# Designing a nanobody against an Alistipes acyltransferase family protein

The target is a lysophospholipid acyltransferase family protein from Alistipes sp., and the sequence shown may be a single domain of it.

Target sequence: MIPARHTPFGRLVAGVCAGPLLDRAFREVRIQDLVEDPGLPVLMLANHFSWWDGFIQYRIDRMLFRRKIFAMMLEEQLRQHRILARCGCFSVRRSSRSILTSLDYAADLMRSAENMLLLFPQGKIESIHLATPGFGSGIDYLRERIGCDYAILLNVNLPDYGSERKPTLYCYLRILDGPSAGDGHALRGEWERFYADCKKRRTEAL

Starting nanobody (VHH): QVQLQESGGGLVQAGGSLRLSCAASGSLDIFSGMGWYRQAPGKQREFVAISLLPMTEYAGSVKGRFTISRDNAKNTVYLQMNSLEPEDTAVYYCNVETITGNYWGQGTQVTVSA

Here is the predicted structure of the unmutated complex.
């Protein structure tokens, strides 16, 4: 497993990607919800839809809690993009033992209120993007190993092109108490309901 | 590869100022971080400042007192150090970091007397 670091260079690279480069991809990044800083480690669950995933959440968090963000990548992808290990990415292999090792590492990160762990549990990403456990035994294993209070932050990001050449990104947020959010099945249900609510809110606001 | 030449170190009284310079020879990518680390006797090397234009970052202990700047035409990075304290006494190392490489200077001594 390749461990994550937050180096000064890595932070500046992330700042360029989440700042000026993101501004070239999106006309606006618009946060739709106010959430208070829970004062706890944050488990962020987000939808995965673009090349910018990870940097979108970095930009959102700079406006919220300013955590150190950690994300999981397939080890072969992280080896091809070594800079991401300096930006808070750590690796996983597809083997069951490697998955548990990487989830134990992730659980250790969740013992600091300075940290945010970013997961994309809805989809399987085979590209250069982030790997994550789905809703089920993998996320339950992780959450059981945290061993302290933490918050879950649901993040739904919906691009809307309208008639424009660049999309506006509508970013929705909901905070949950981590320990009391139920098992992975219940958490999937909550995420799916929130996702559906966000799509409805987007449509009604047109 | 990349060679780094630091200058501008020396002895200064507390509250004084110094300006460090680091010239890089060789080929630098446009995506290069140029900066400074320092190492006090018996301590680990610690981050001071970095520039990856247009972005900069400072260690909390020097923010507001130190200013990093670059002259890209000369491949040179500067560290203006104001309001120096005895705790700033260290060997200061120039660093150039790129996506593929990491380069260090020989170091220049900065000594701040009470």
């Amino acid at each position: 497993m390749i461990p994550a670091r937050h180096t000064p260079f890595g932070r500046l690279v992330a700042g360029v990607c989440a700042g000026p480069l993101l501004d070239r991809a999106f006309r606006e990044v618009r946060i739709q919800d106010l959430v208070e800083d829970p004062g706890l480690p944050v488990l962020m669950l987000a939808n995965h839809f673009s090349w910018w995933d990870g940097f979108i959440q970095y930009r959102i968090d700079r406006m919220l809690f300013r955590r150190k963000i950690f994300a999981m990548m397939l080890e072969e992808q992280l080896r091809q993009h070594r800079i991401l290990a300096r930006c808070g990415c750590f690796s996983v292999r597809r083997s069951s033992r490697s998955i548990l090792t990487s989830l134990d590492y992730a659980a250790d990160l969740m013992r600091s209120a300075e940290n945010m762990l970013l997961l994309f549990p809805q989809g399987k990403i085979e590209s250069i993007h982030l790997a994550t456990p789905g809703f089920g035994s993998g996320i339950d294993y992780l959450r059981e190993r945290i061993g302290c209070d933490y918050a879950i932050l649901l993040n739904v990001n919906l691009p809307d092109y309208g008639s424009e050449r660049k999309p506006t990104l509508y970013c929705y947020l909901r905070i949950l108490d981590g320990p009391s959010a139920g098992d992975g099945h219940a958490l999937r249900g909550e995420w799916e309901r929130f996702y559906a609510d966000c799509k409805k809110r987007r449509t009604e606001a047109l | 590869q990349v060679q780094l030449q630091e200058s501008g170190g020396g002895l200064v009284q507390a509250g004084g100022s110094l300006r460090l310079s680091c010239a890089a020879s060789g080929s630098l990518d446009i995506f290069s971080g140029m900066g400074w680390y320092r190492q006090a006797p018996g301590k680990q090397r610690e981050f001071v400042a970095i520039s990856l234009l247009p972005m900069t970052e400072y260690a909390g202990s020097v923010k507001g007192r130190f200013t990093i700047s670059r002259d890209n035409a000369k491949n040179t990075v500067y560290l203006q150090m104001n309001s120096l304290e005895p705790e700033d006494t260290a060997v200061y190392y120039c660093n150039v970091e790129t996506i593929t490489g990491n380069y260090w200077g020989q170091g220049t001594q900065v000594t701040v007397s009470a």

The site is helical and mostly nonpolar, comprising target Pro8, Phe9, Leu12, Val13, Gly15, Val16, Pro20 and Ile83, with positive charges at Arg11 and Arg86. Numbering runs sequentially along each chain rather than by an antibody scheme. All structures and binding effects here are computed, and none has been measured.

Each candidate makes substitutions in the nanobody and is compared with the reference, the best design so far. The starting nanobody is the first reference.

## Candidate 1

Ser32→Asp, Thr56→Ser and Thr98→Val are predicted to weaken binding. In the reference, binder Ser32 (CDR1) and Thr56 (CDR2) only graze target Phe9 and Leu12, respectively, while Thr98 (CDR3) makes a backbone hydrogen bond to target Arg86. The candidate cannot be placed reliably, so its contacts are unknown. A charge beside a phenyl ring may be costly, but the cause is not isolated.

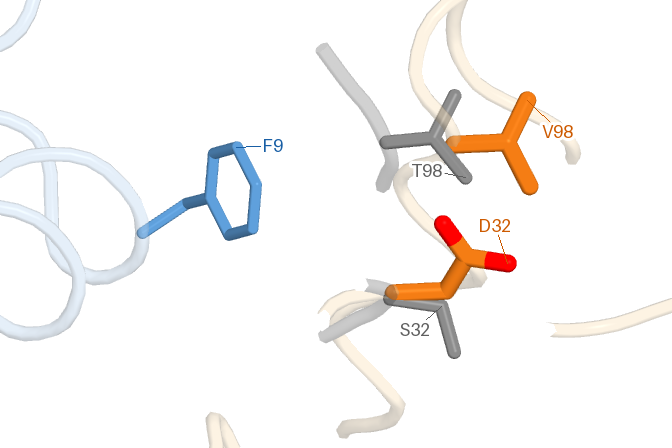
Thr98→Val and Ser32→Asp, overlaid on the reference pose near target Phe9, with old side chains gray, new ones orange and target residues blue. Only one of the repeated predictions is pictured each time, with dashes for its possible hydrogen bonds; the description keeps to bonds found in a majority of the models.

## Candidate 2

With Gly33→Pro, Ile50→Phe and Ile99→Asp, binding is predicted to weaken. Binder Ile50 had rested against target Pro8, Phe9 and Leu12, and Ile99 against target Ile83. No dependable pose emerges. Aspartate is probably a poor partner for isoleucine, even with target Arg86 nearby, though the larger ring or the rigid proline could also be responsible.

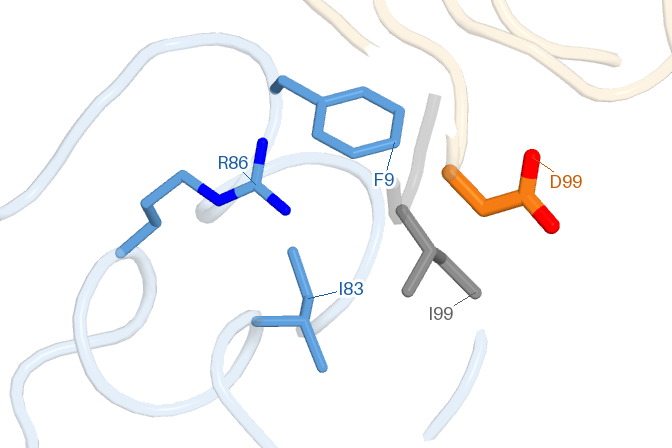
Ile99→Asp, overlaid on the reference pose, with target Phe9, Ile83 and Arg86.

## Candidate 3

Met55→Leu, Thr98→Ser and Gly101→Ser are predicted to strengthen binding greatly. Binder Met55 lay against target Leu12 and Gly15, whereas Leu55 covers Gly15 and Val16. Binder Ser98 keeps the backbone hydrogen bond to target Arg86, and position 101 makes no lasting contact before or after. The unchanged binder Leu52 gains contact with target Phe9.

Leucine is less flexible than methionine and may fit well over the space a glycine leaves on a helix, but the credit belongs to the set. All three substitutions enter the reference.

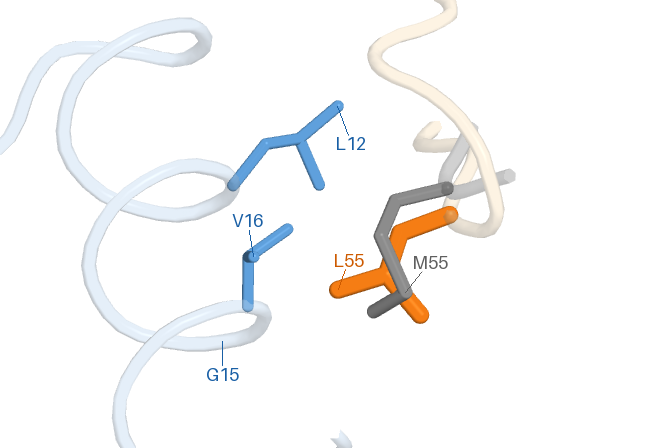
Met55→Leu with target Leu12, Gly15 and Val16.

## Candidate 4

Ser51→Pro, Glu97→Ile and Ser98→Asn are predicted to weaken binding sharply. Binder Glu97 had leaned on target Phe9 while forming a salt bridge with target Arg86. Isoleucine cannot make that charge pair, and proline may distort CDR2. The complex is too uncertain to separate these possibilities.

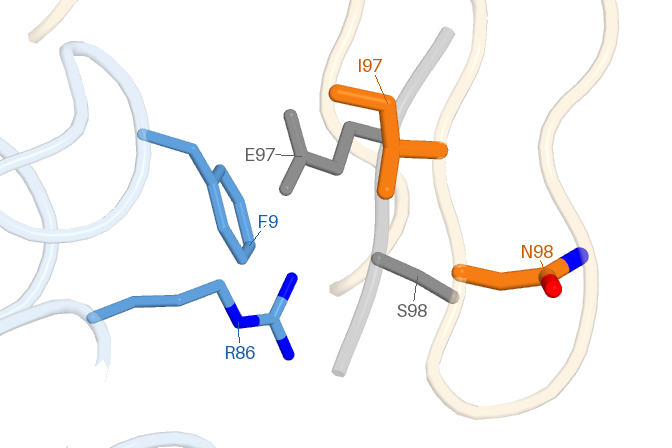
Glu97→Ile and Ser98→Asn, superposed on the reference pose, with target Phe9 and Arg86.

## Candidate 5

Combining Leu53→Val, Glu97→Ile and Ser98→Ile is predicted to weaken binding greatly. Binder Leu53 only brushed target Val16, whereas positions 97 and 98 both engaged target Arg86. No reliable placement results. The lost glutamate is shared with the previous candidate, but both also replace Ser98.

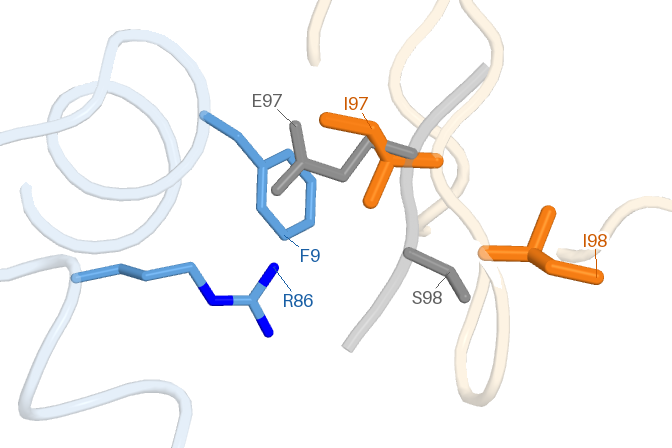
Glu97→Ile and Ser98→Ile, overlaid on the reference pose, beside target Phe9 and Arg86.

## Candidate 6

Leu53→Ile, Thr56→Asn and Ser98→Gly are predicted to weaken binding severely. Binder positions 53 and 56 had little target contact to lose, yet the pose becomes uncertain. Glycine can still make backbone hydrogen bonds, but its flexibility might loosen CDR3 beside target Arg86.

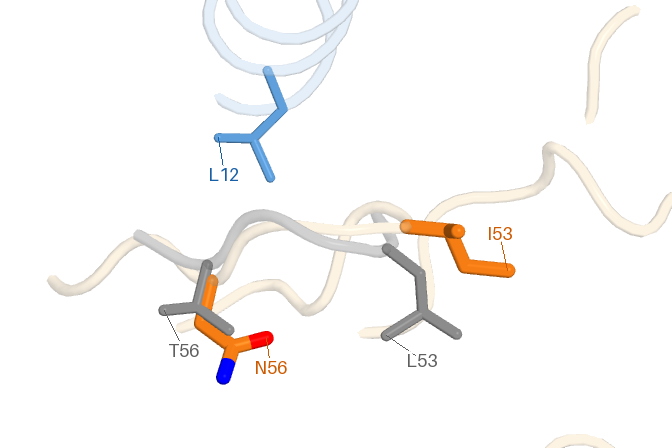
Leu53→Ile and Thr56→Asn, laid over the reference pose, with target Leu12.

## Candidate 7

For Ser51→Asp, Glu97→Lys and Ser98→Leu, binding is predicted to weaken greatly. Lysine puts a positive charge where the binder had paired with target Arg86, and aspartate puts a negative one where it skimmed target Leu12. Repulsion and buried charge are both plausible, with no trustworthy structure to confirm either.

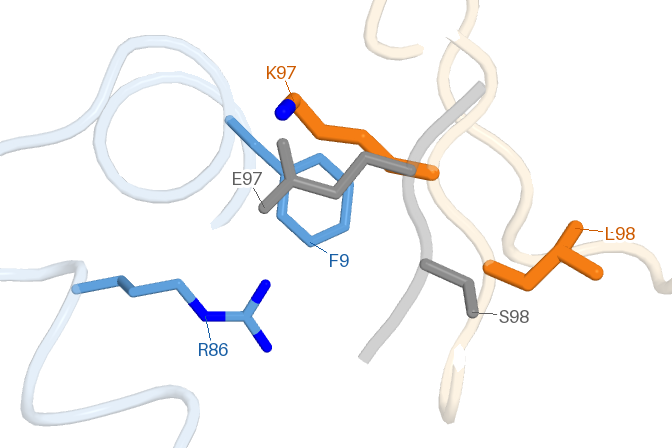
Glu97→Lys and Ser98→Leu, overlaid on the reference pose, near target Phe9 and Arg86.

## Candidate 8

Gly33→Ala, Leu53→Phe and Thr56→Phe are predicted to weaken binding sharply. These binder positions lightly touched target Phe9, Val16 and Leu12, respectively. All gain bulk, and the nanobody no longer settles into a clear pose. A light contact need not mean there is room to fill.

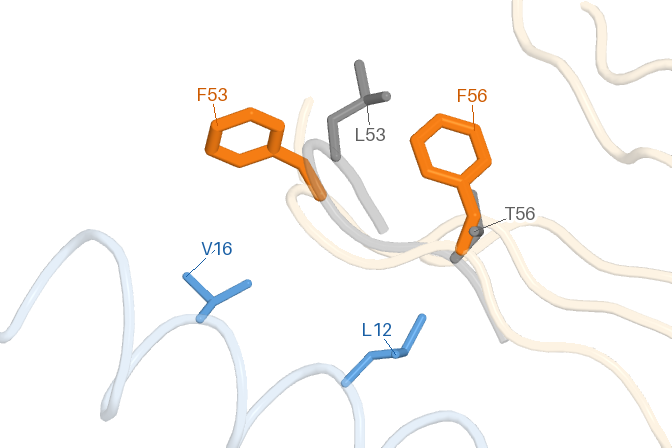
Leu53→Phe and Thr56→Phe, superposed on the reference pose, with target Leu12 and Val16.

## Candidate 9

Together, Leu52→Ile, Glu57→Trp and Ile99→Phe are predicted to weaken binding greatly. Binder Leu52 had nestled among target Phe9, Leu12, Val13 and Val16, where isoleucine's different branching might fit poorly. Tryptophan removes binder Glu57's salt bridge to target Arg11. Without a reliable pose, the effect of phenylalanine near target Ile83 cannot be read.

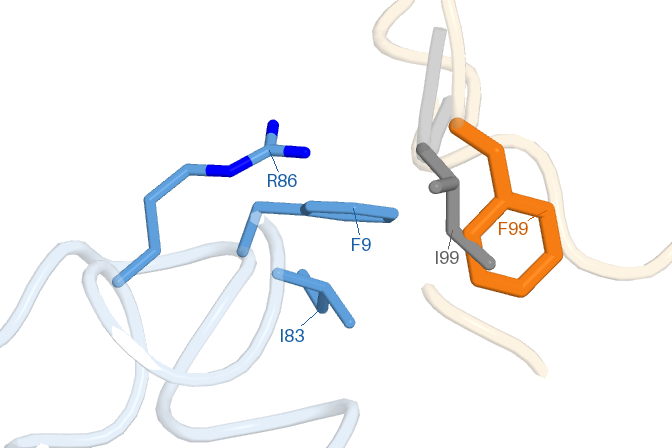
Ile99→Phe, laid over the reference pose, with target Phe9, Ile83 and Arg86.

## Candidate 10

Phe31→Val, Gly33→Tyr and Thr56→Gly are predicted to weaken binding severely. In the current reference, binder Phe31 and Gly33 only graze target Phe9. The candidate's placement is unresolved and these slight contacts explain little, though tyrosine may need more space than glycine leaves.

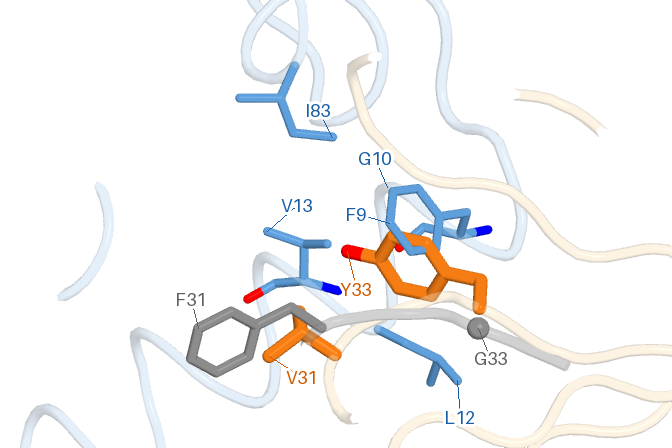
Phe31→Val and Gly33→Tyr, overlaid on the reference pose, with target Phe9, Gly10, Leu12, Val13 and Ile83.

## Candidate 11

With Leu55→Lys, Glu57→Tyr and Glu97→Lys, binding is predicted to weaken sharply. The binder loses the glutamates that paired with target Arg11 and Arg86, and gains a charge where it covered target Gly15 and Val16. No convincing pose remains. Added positive charge probably suits this arginine-bearing site poorly.

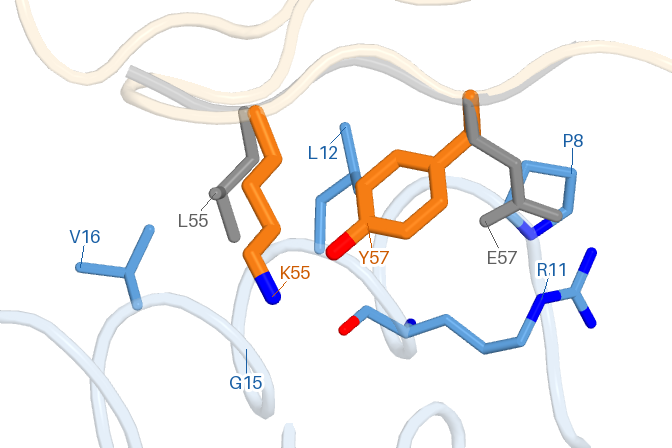
Leu55→Lys and Glu57→Tyr, superposed on the reference pose, with target Pro8, Arg11, Leu12, Gly15 and Val16.

## Candidate 12

Gly33→Ser, Ser51→Ala and Leu55→Pro are predicted to weaken binding greatly. The complex is poorly defined even though both glutamates remain. Proline could reshape CDR2 and forfeit leucine's reach to target Gly15 and Val16, but the smaller changes cannot be cleared.

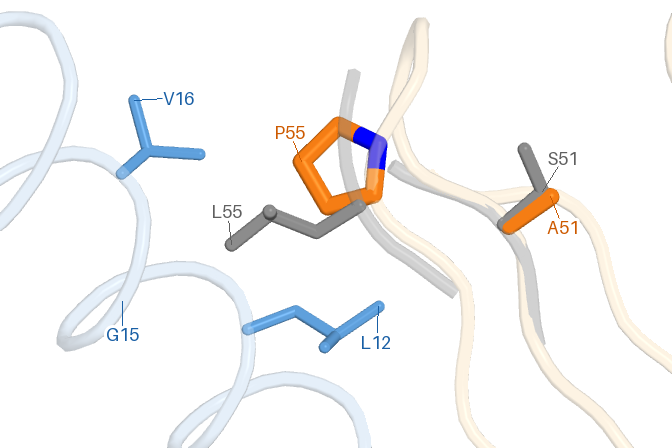
Leu55→Pro and Ser51→Ala, overlaid on the reference pose, with target Leu12, Gly15 and Val16.

## Candidate 13

The set Gly33→Thr, Glu57→Gln and Ser98→Trp is predicted to weaken binding severely. Glutamine keeps glutamate's shape but lacks the charge that paired with target Arg11, while the other substitutions add bulk near target Phe9 and Arg86. The uncertain pose leaves the cause open.

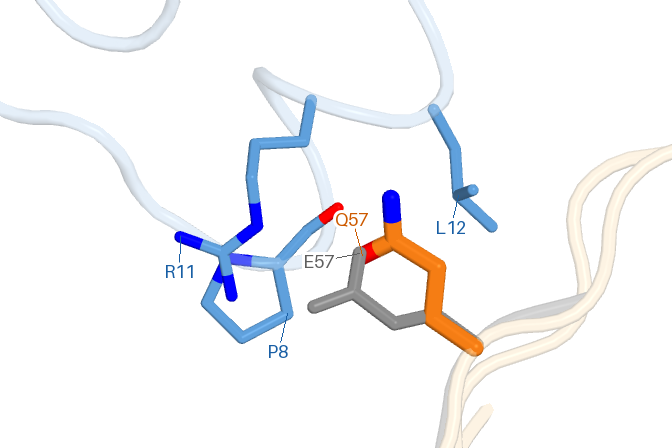
Glu57→Gln, laid over the reference pose, with target Pro8, Arg11 and Leu12.

## Candidate 14

Ile50→Leu, Pro54→Trp and Glu57→Ile are predicted to weaken binding sharply. Binder Ile50 had fitted against target Pro8, Phe9 and Leu12, Pro54 against target Pro20, and Glu57 against target Arg11. Every replacement is hydrophobic, yet no clear pose forms, suggesting that a nonpolar site also demands the proper shape.

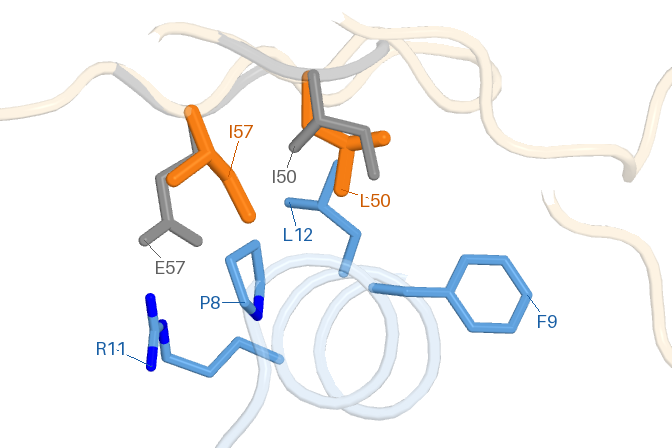
Glu57→Ile and Ile50→Leu, overlaid on the reference pose, with target Pro8, Phe9, Arg11 and Leu12.

## Candidate 15

For Leu52→Thr, Glu57→Lys and Glu97→Pro, binding is predicted to weaken greatly. Threonine puts a smaller, polar group at the center of the nonpolar patch, and neither target arginine keeps its acidic partner. Any of these could explain why the nanobody cannot be placed reliably.

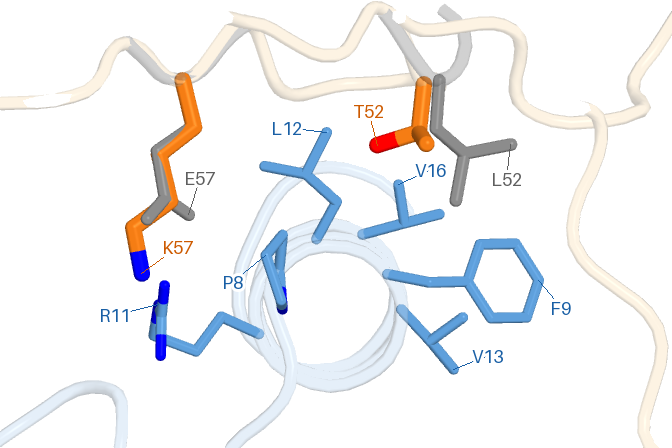
Leu52→Thr and Glu57→Lys, superposed on the reference pose, with target Pro8, Phe9, Arg11, Leu12, Val13 and Val16.

## Candidate 16

Phe31→Met, Glu57→Leu and Ile99→Phe are predicted to weaken binding. Here the pose is readable. Binder Met31 grazes target Phe9 and Val16. Binder Leu57 lies against target Pro8, Arg11 and Leu12 but loses the salt bridge. Binder Phe99 keeps isoleucine's contacts with target Ile83 and Arg86 and adds Phe9 and Val13, while binder Leu52 loses touch with Phe9.

The extra nonpolar contact apparently does not repay the losses. The Arg11 salt bridge may well help, though a pose can form without it.

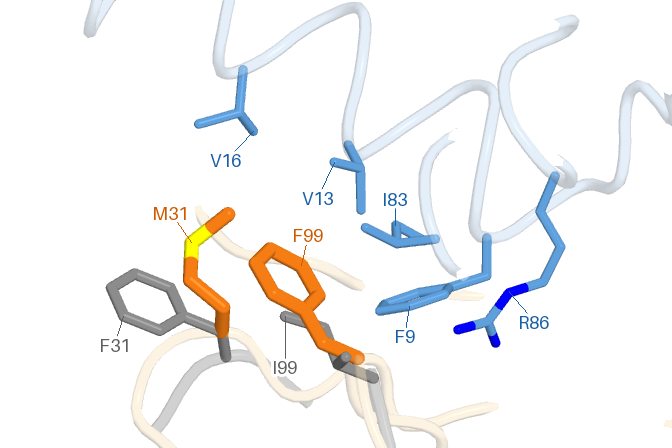
Ile99→Phe and Phe31→Met with target Phe9, Val13, Val16, Ile83 and Arg86.

## Candidate 17

Pro54→Glu, Thr56→Val and Ile99→Phe are predicted to strengthen binding. Binder Phe99 again spans target Phe9, Val13 and Ile83 and retains the backbone hydrogen bond to Arg86. Binder Glu54 touches target Pro20 more lightly than proline did, Val56 still only skims target Leu12, and binder Leu53 now sits firmly against target Val16.

The aromatic ring plausibly helps by covering more nonpolar surface, this time with binder Leu52 and Glu57 intact. It is never tested alone, so the CDR2 changes may contribute. All three substitutions join the reference.

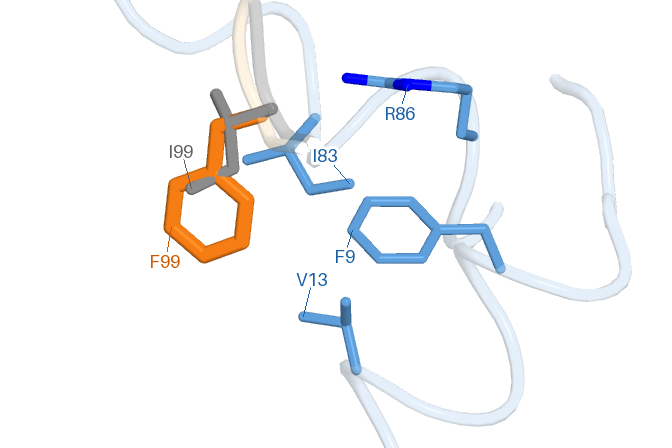
Ile99→Phe with target Phe9, Val13, Ile83 and Arg86.

## Candidate 18

Leu53→Ile, Glu97→Met and Phe99→Met are predicted to weaken binding greatly. They alter the contact with target Val16, remove the charge paired with target Arg86 and trade the ring against target Phe9 for a flexible chain. No dependable pose remains, as with every other replacement of binder Glu97.

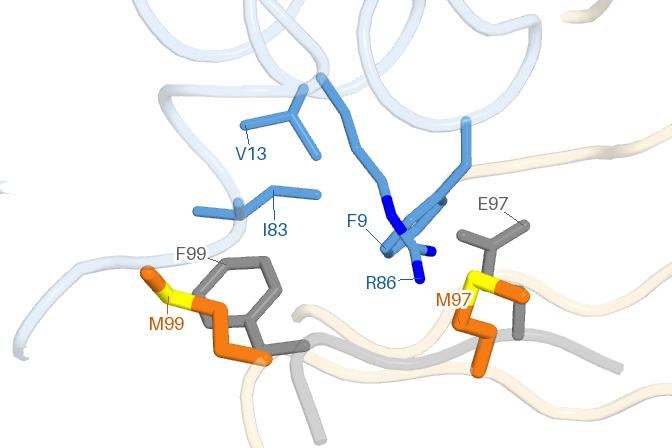
Phe99→Met and Glu97→Met, overlaid on the reference pose, with target Phe9, Val13, Ile83 and Arg86.

## What this target wants from a binder

The best design is candidate 17, carrying Pro54→Glu, Met55→Leu, Thr56→Val, Thr98→Ser, Ile99→Phe and Gly101→Ser. It is predicted to bind far more strongly than the starting nanobody, with moderate confidence in the modelled interface.

Final sequence: QVQLQESGGGLVQAGGSLRLSCAASGSLDIFSGMGWYRQAPGKQREFVAISLLELVEYAGSVKGRFTISRDNAKNTVYLQMNSLEPEDTAVYYCNVESFTSNYWGQGTQVTVSA

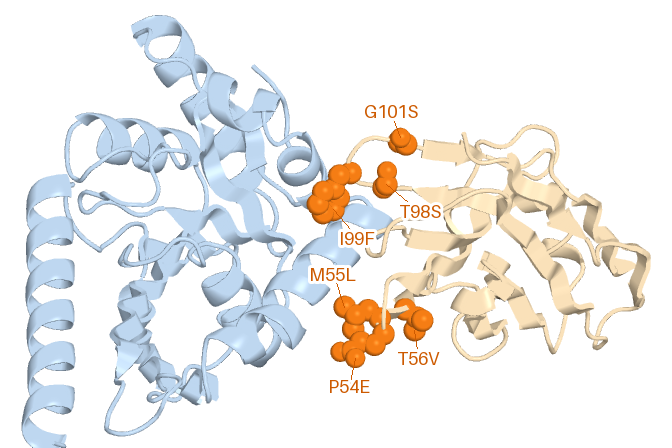
The final complex, with the target pale blue, the binder pale orange and side chains that differ from the start as orange spheres.

The predictions favor a closely fitted hydrophobic surface. Binder Ile50 and Leu52 cover the patch around target Phe9 and Leu12, Leu53 and Leu55 meet target Val16, and framework Phe47 rests on target Pro8. An aromatic side chain at binder position 99 links target Phe9, Val13 and Ile83.

They also favor an acidic partner for each arginine: binder Glu57 for target Arg11 and binder Glu97 for target Arg86. Binder position 98 keeps its backbone hydrogen bond to Arg86 with a small hydroxyl side chain, serine or threonine.

The predictions argue against neutralizing or reversing either glutamate, putting charged or polar groups on the nonpolar patch, reshaping the branched side chains at binder positions 50, 52 and 53, and replacing binder Gly33 or Ser51. Because substitutions always came in groups, these preferences are inferences from recurring patterns.